Side-chain replacements in a nanobody against an SRPBCC domain protein

The target was an SRPBCC domain-containing protein from a Rhodothermaceae bacterium, possibly one domain of the full protein. The site spanned helices, strands and loops, with many aromatic and several charged side chains.

Target sequence: MFGIYHDVVLDIAPAKVFTAFSTETGLNSWWTDRCKADRRIGGTYEFYFDPDYHWSAEVIELTESKQITWIFTQADRDWTGTKLSFNLIHSDGKLLLRMEHTGWKARNHHFRHSSYWWAQYLRKLKESLVTTPE

Starting nanobody: QVQLQESGGGLVQPGGSLRLSCSASGSTKHINIMGWYRQALGKQRELVANIAIFGITNYIDSVKGRFTISRDNAKNMVYLQMNSLKPEDTAVYFCNAIKSLFQVEGAIYDYWGQGTQVTVSS

In silico complex, binder last:
Amino acid sequence: MFGIYHDVVLDIAPAKVFTAFSTETGLNSWWTDRCKADRRIGGTYEFYFDPDYHWSAEVIELTESKQITWIFTQADRDWTGTKLSFNLIHSDGKLLLRMEHTGWKARNHHFRHSSYWWAQYLRKLKESLVTTPE
Amino acid sequence: QVQLQESGGGLVQPGGSLRLSCSASGSTKHINIMGWYRQALGKQRELVANIAIFGITNYIDSVKGRFTISRDNAKNMVYLQMNSLKPEDTAVYFCNAIKSLFQVEGAIYDYWGQGTQVTVSS
């Protein structure tokens, strides 16, 4: 099994960053076109990507303003069964956003493509937070 | 899903300048590349320049040093500054956007504007 790993250094309050990757409004600001979020352990997130894609994932770990992990239950062939986590870590007086996307079956083109674009989308997340008032 | 609207075309004399603008609306969150193509009378549409979401640019050789592409991601705008225009630059200029969903293998969509005429003549 293979994983994609990215760290992003942020100078932003943990609660604001957590909102960006855990709430409907937050996810819609940088990643999803629409999202329904049942934000609790065992809750289901519905992710929509226009024009035609509707995905589902179950929350398997959740600590408010710190960490969320999903397992994808209905997604693209390569993403189904994978885990996505975001962790907020205090390091050297800075906030670190740690993204892990694990459980990939192969390091195929889609894995490598996703690794590149995860980095780009995390940059979108970071830029959206810098321009948004607290 | 994505609508593109060009503006800024017109008639100029050789050596003149124009600035083309293109705005994207609709489902724009995953537009990763924007660019300009042109089609002269009797010719195939050809790439002029494109720009990726974080600024990597490509130009065809005939416009390097004269044209500059730029992008405003917050406004979903792309611009083409055209300097030192030549009669050979006369064409309909089309805005293009490439939407891709990296999480879905093969989900790539091309969108095109209606085009704006650029005419360079004495």

Nothing was measured: all structures and binding effects were computed. Numbering runs sequentially along each chain, without an antibody scheme. Each mutant was built on and compared with the reference, the best design up to that point, and its replacements were discarded unless stated otherwise. Replacements came in pairs, so individual contributions are inferences.

1. H30K/Y109R was expected to be a far weaker binder. In CDR1, His30 had hydrogen-bonded to target Tyr121 and the Trp31 backbone, while CDR3 Tyr109 lay against target Pro51. The mutant could not be placed reliably, perhaps because flexible cations substituted poorly for these rings.

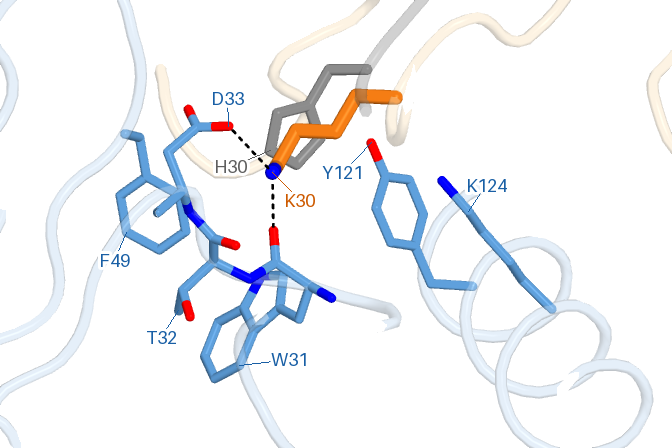
H30K (old side chain gray, new orange) is shown with target residues in blue, including Trp31 and Tyr121. Throughout, dashed lines are the polar contacts of just the one model drawn; the text counts only contacts that most of the models share.

2. S27F/N32D scored below the reference. In CDR1, Phe27 still touched target Asp50 but lacked serine's hydrogen bond to it. Asp32 only grazed target Trp117, which asparagine had rested against, suggesting that a carboxylate suited this aromatic surface poorly.

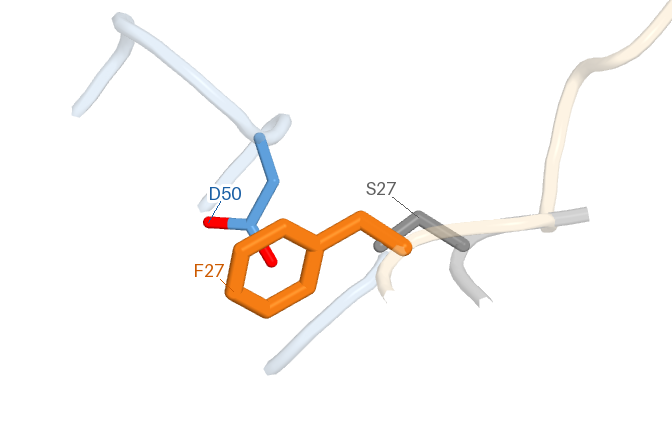
S27F is shown beside target Asp50.

3. F102W/A107L was predicted to be deleterious. Both larger CDR3 side chains kept their partners: target Trp79, Ser114, Trp117, Trp118 and Tyr121 for position 102, and Tyr53 for 107. Binder His30 lost its hydrogen bond to Tyr121, so the extra bulk may have disturbed the neighboring loop.

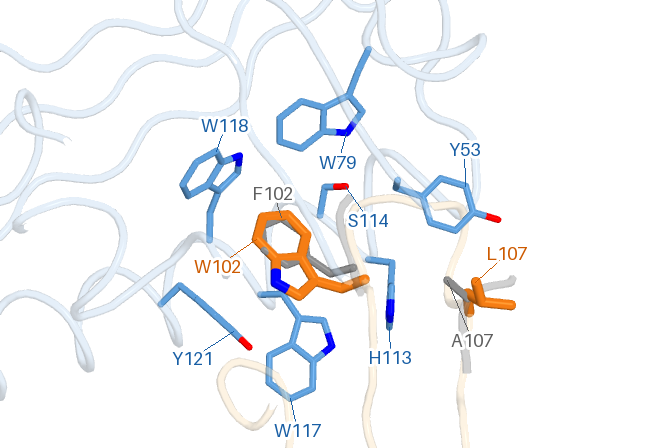
F102W/A107L is shown with target Tyr53, Trp79, Trp117 and Trp118.

4. K99L/Q103F was expected to hurt binding. In CDR3, Leu99 could not reproduce lysine's hydrogen bond to the target Asp50 backbone. Phe103 added target Trp31 to glutamine's partners, Phe49, Trp55 and Trp79, but its backbone bond to His110 disappeared. The lost polar contacts may have outweighed the added packing.

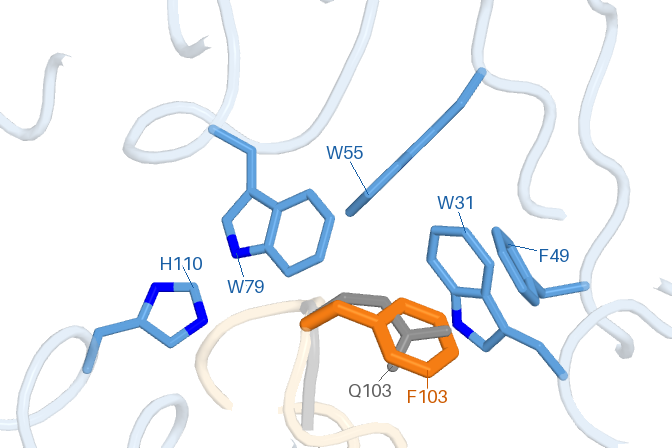
Q103F is shown among target Trp31, Phe49, Trp55 and Trp79.

5. S100L/L101Y left predicted binding essentially unchanged. In CDR3, Leu100 reached target Trp117, whereas serine had only brushed Tyr121. Tyr101 hydrogen-bonded to target Asp33 and the Asp50 backbone but left Tyr53. Binder Lys29 also lost packing, so gains and losses may have cancelled.

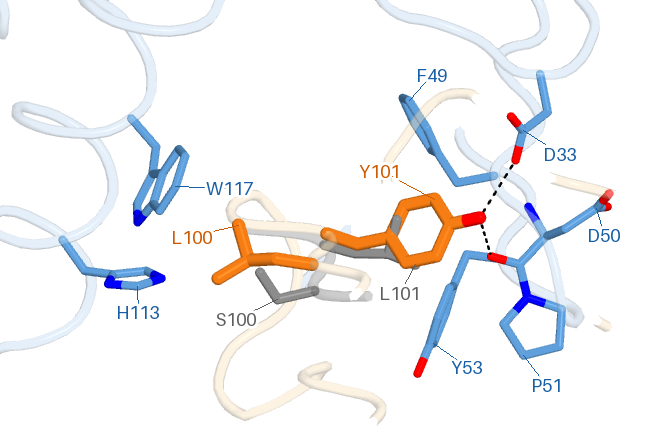
S100L/L101Y is shown with target Asp33, Asp50, Tyr53 and Trp117.

6. With K29R/Y109R, predicted binding was reduced. CDR1 Arg29 formed a salt bridge with target Asp33 but gave up lysine's packing against Trp30 and Trp31. Arg109 found no lasting partner in place of target Pro51, and binder Lys99 lost its bond to Asp50. The salt bridge apparently could not compensate.

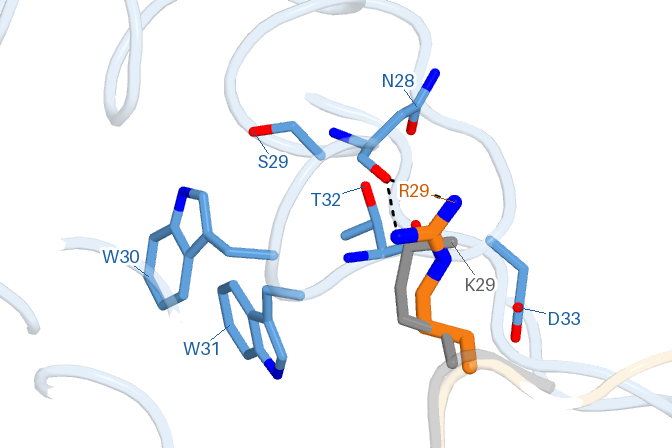
K29R is shown near target Trp30, Trp31 and Asp33.

7. S100I/V104K scored above the reference. Ile100 gained contact with target Trp117. In CDR3, Lys104 kept valine's packing against target Tyr53 and Trp55 and added a salt bridge to Asp76. Lysine plausibly fitted because its hydrocarbon stem could cover rings while its tip reached the acid. Both replacements were carried forward.

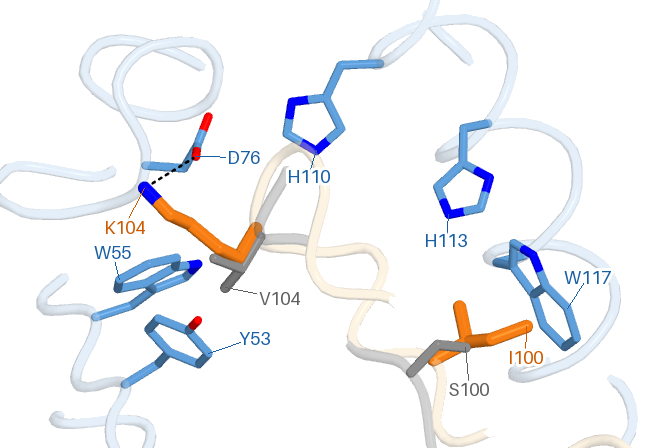
S100I/V104K is shown with target Tyr53, Trp55, Asp76 and Trp117.

8. I53P/L101F greatly reduced predicted binding. Phe101 extended leucine's contact with target Tyr53 to Phe49, Asp50 and Pro51. However, binder positions 53 and 54 in CDR2 both lost contact with target Lys124, as did Asn32. Proline's constrained backbone may have distorted CDR2.

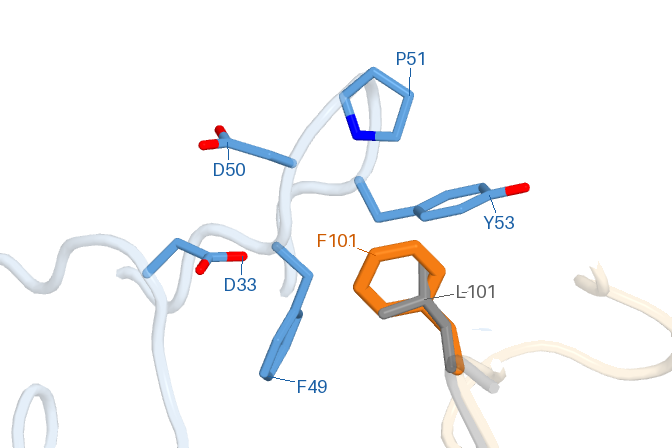
L101F is shown beside target Phe49, Asp50, Pro51 and Tyr53.

9. N32W/Y109F was expected to be a stronger binder. Trp32 lost asparagine's hydrogen bond to target Lys124 but kept the one to Tyr121 and spread across Trp117, Gln120, Tyr121 and Lys124. Phe109 lost the hydrogen bond tyrosine had been making to target Tyr53, so the broad indole was the likelier source of the gain. This mutant became the reference.

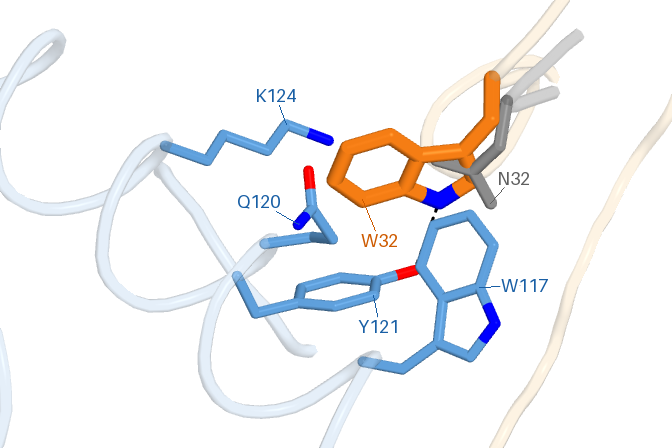
N32W is shown against target Trp117, Gln120, Tyr121 and Lys124.

10. H30M/Q103F scored far below the reference. Met30 touched target Trp31 and Tyr121 but lacked histidine's hydrogen bonds to Asp33, Tyr121 and the Trp31 backbone. Phe103 merely retained glutamine's partners, and binder Glu105 lost its backbone bond to target Asp76. Packing alone seemed insufficient at position 30.

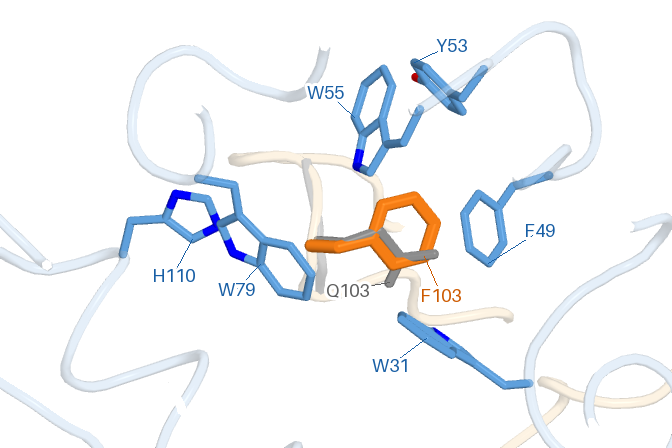
Q103F is shown with target Phe49, Trp55 and Trp79.

11. F54Y/F102H was predicted to be strongly deleterious. Phe54 had lain along target Arg123, Lys124 and Glu127, and Phe102 had occupied the aromatic pocket around Trp117 and Trp118. No dependable binding geometry emerged. A smaller, polar imidazole may have suited that pocket poorly, though Tyr54 could also have contributed.

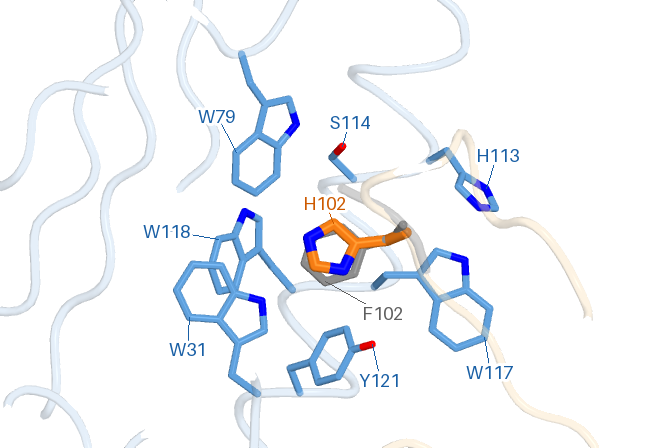
F102H is shown among target Trp79, Trp117, Trp118 and Tyr121.

12. H30R/F102G was expected to hurt binding severely. Glycine removed the ring that had filled the target pocket, while arginine replaced the compact histidine bonded to target Trp31, Asp33 and Tyr121. Either change might explain why the modelled complex was unreliable.

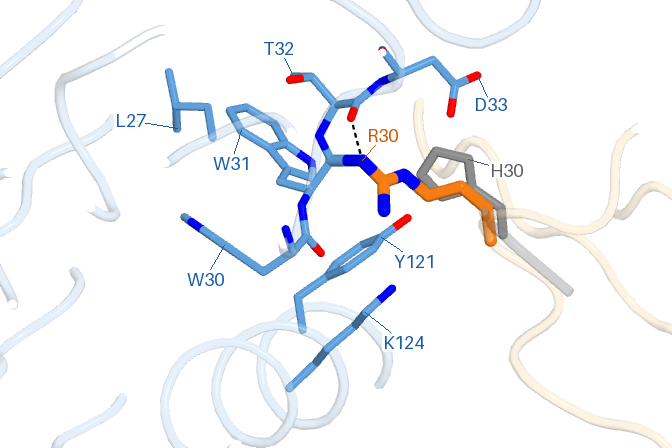
H30R is shown near target Trp31, Asp33 and Tyr121.

13. Predicted binding fell with I53V/F54L. Val53 lost isoleucine's marginal contact with target Lys124. Leu54 retained target Arg123 but no longer reached Lys124 or Glu127, suggesting that a flat ring covered these long side chains better.

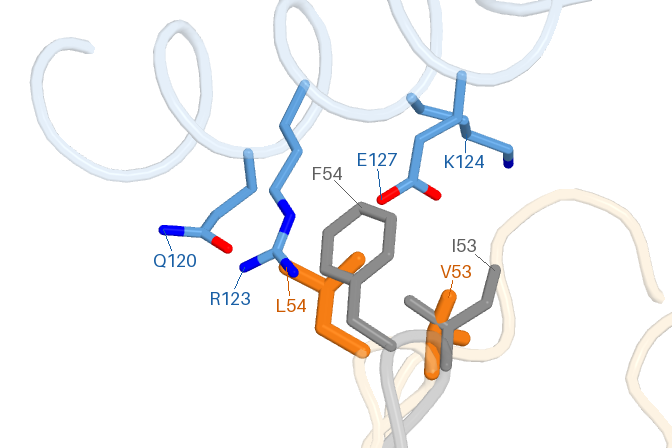
I53V/F54L is shown with target Arg123, Lys124 and Glu127.

14. K29T/I100A was expected to be a much weaker binder. Thr29 traded contact with target Asp33 for Trp30 and Trp31, while Ala100 kept its backbone bond to Tyr121 but lost Trp117. Binder His30 also lost its bond to Asp33, and Lys104 its salt bridge to Asp76, suggesting that both loops had shifted.

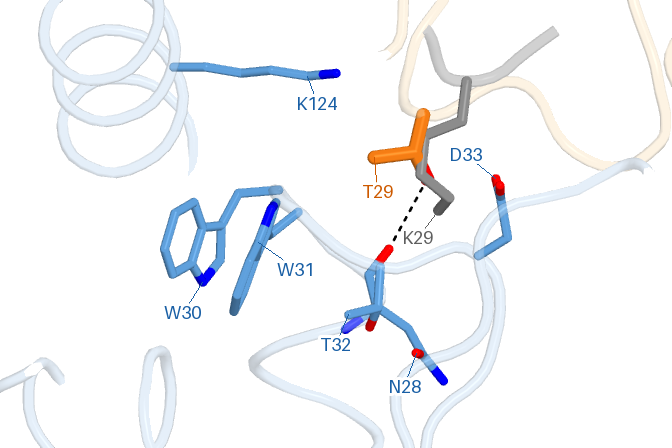
K29T is shown near target Trp30, Trp31 and Asp33.

15. I100F/L101I scored below the reference. Phe100 still met target Trp117 but lost the backbone bond to Tyr121, while Ile101 added target Phe49 to Tyr53. Binder Glu105 lost its backbone bond to Asp76. The new shapes may have pulled the CDR3 backbone out of register.

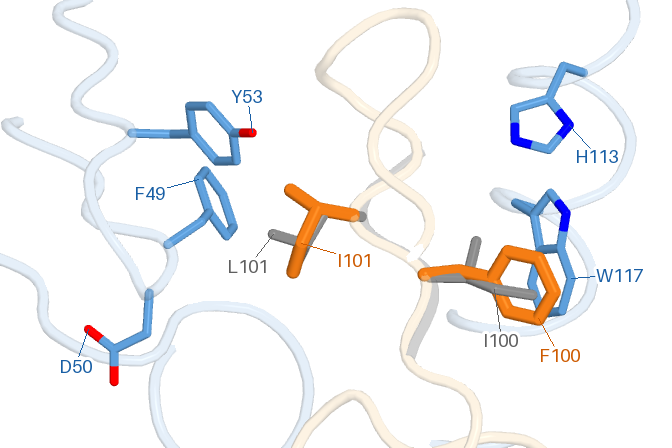
I100F/L101I is shown with target Phe49, Tyr53 and Trp117.

16. For K99L/I100E, predicted binding was sharply reduced. Leu99 again lost the bond to the target Asp50 backbone. Glu100 hydrogen-bonded to target His113 and Trp117 but lost the Tyr121 bond, and binder Lys104 and Glu105 lost their bonds to Asp76. Partly burying a carboxylate may have added to the cost.

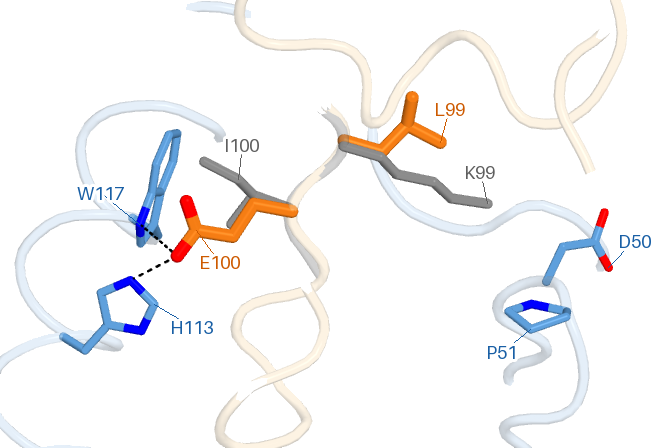
K99L/I100E is shown with target Asp50, His113 and Trp117.

17. I53V/F102Y scored far below the reference, and its position on the target was uncertain. Ile53 had only skimmed target Lys124, and I53V had previously been compatible with a defined complex. Suspicion therefore fell on Tyr102, whose hydroxyl may have lacked room or a partner in phenylalanine's pocket.

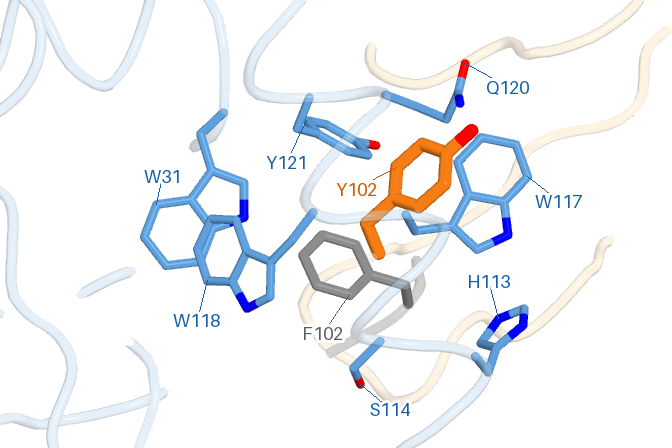
F102Y, laid onto the earlier design's pose, is shown with target Trp117, Trp118 and Tyr121.

18. S27Y/Q103V improved predicted binding. Tyr27 exchanged serine's hydrogen bond to target Asp50 for packing against Asp50 and Pro51. Val103 kept target Phe49, Trp55 and Trp79, added Trp31, and made a backbone hydrogen bond to Trp55. Compact valine may have let CDR3 settle closer than glutamine or phenylalanine did. Both replacements were kept.

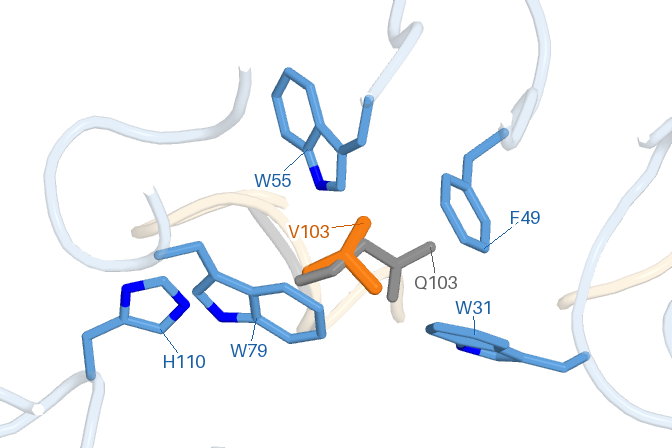
Q103V is shown among target Trp31, Phe49, Trp55 and Trp79.

The best design was S27Y/N32W/S100I/Q103V/V104K/Y109F. It was predicted to bind far better than the starting nanobody, with a confidently modelled interface.

Final sequence: QVQLQESGGGLVQPGGSLRLSCSASGYTKHIWIMGWYRQALGKQRELVANIAIFGITNYIDSVKGRFTISRDNAKNMVYLQMNSLKPEDTAVYFCNAIKILFVKEGAIFDYWGQGTQVTVSS

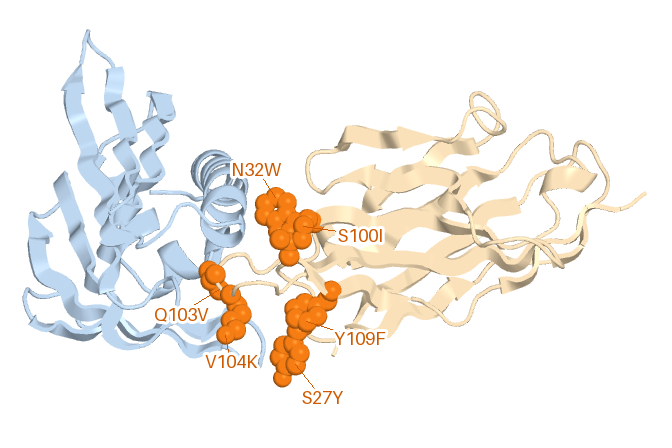
The final complex is shown with the target pale blue, the binder pale orange and side chains differing from the start as orange spheres.

Overall, the predictions favored closely fitted hydrophobic side chains supported by specific polar contacts. In CDR3, that meant Phe102 in the pocket lined by target Trp79, Trp117, Trp118 and Tyr121, a medium aliphatic residue such as Ile100 against Trp117, and compact Val103 among Trp31, Phe49, Trp55 and Trp79. Binder Lys104 paired with target Asp76, and Lys99 appeared worth retaining near Asp50.

In CDR1 and CDR2, they favored Lys29, hydrogen-bonding His30 and broad rings: Tyr27 at target Asp50 and Pro51, Trp32 across the Trp117 to Lys124 helix face, and Phe54 along Arg123, Lys124 and Glu127.

With the caveat that no replacement was tested alone, the predictions argued against replacing binder His30 or Phe102, and against acids at 32 or 100, proline at 53, phenylalanine at 103 and arginine at 109. Added contacts generally did not pay when the hydrogen bonds holding the loops to the target were lost.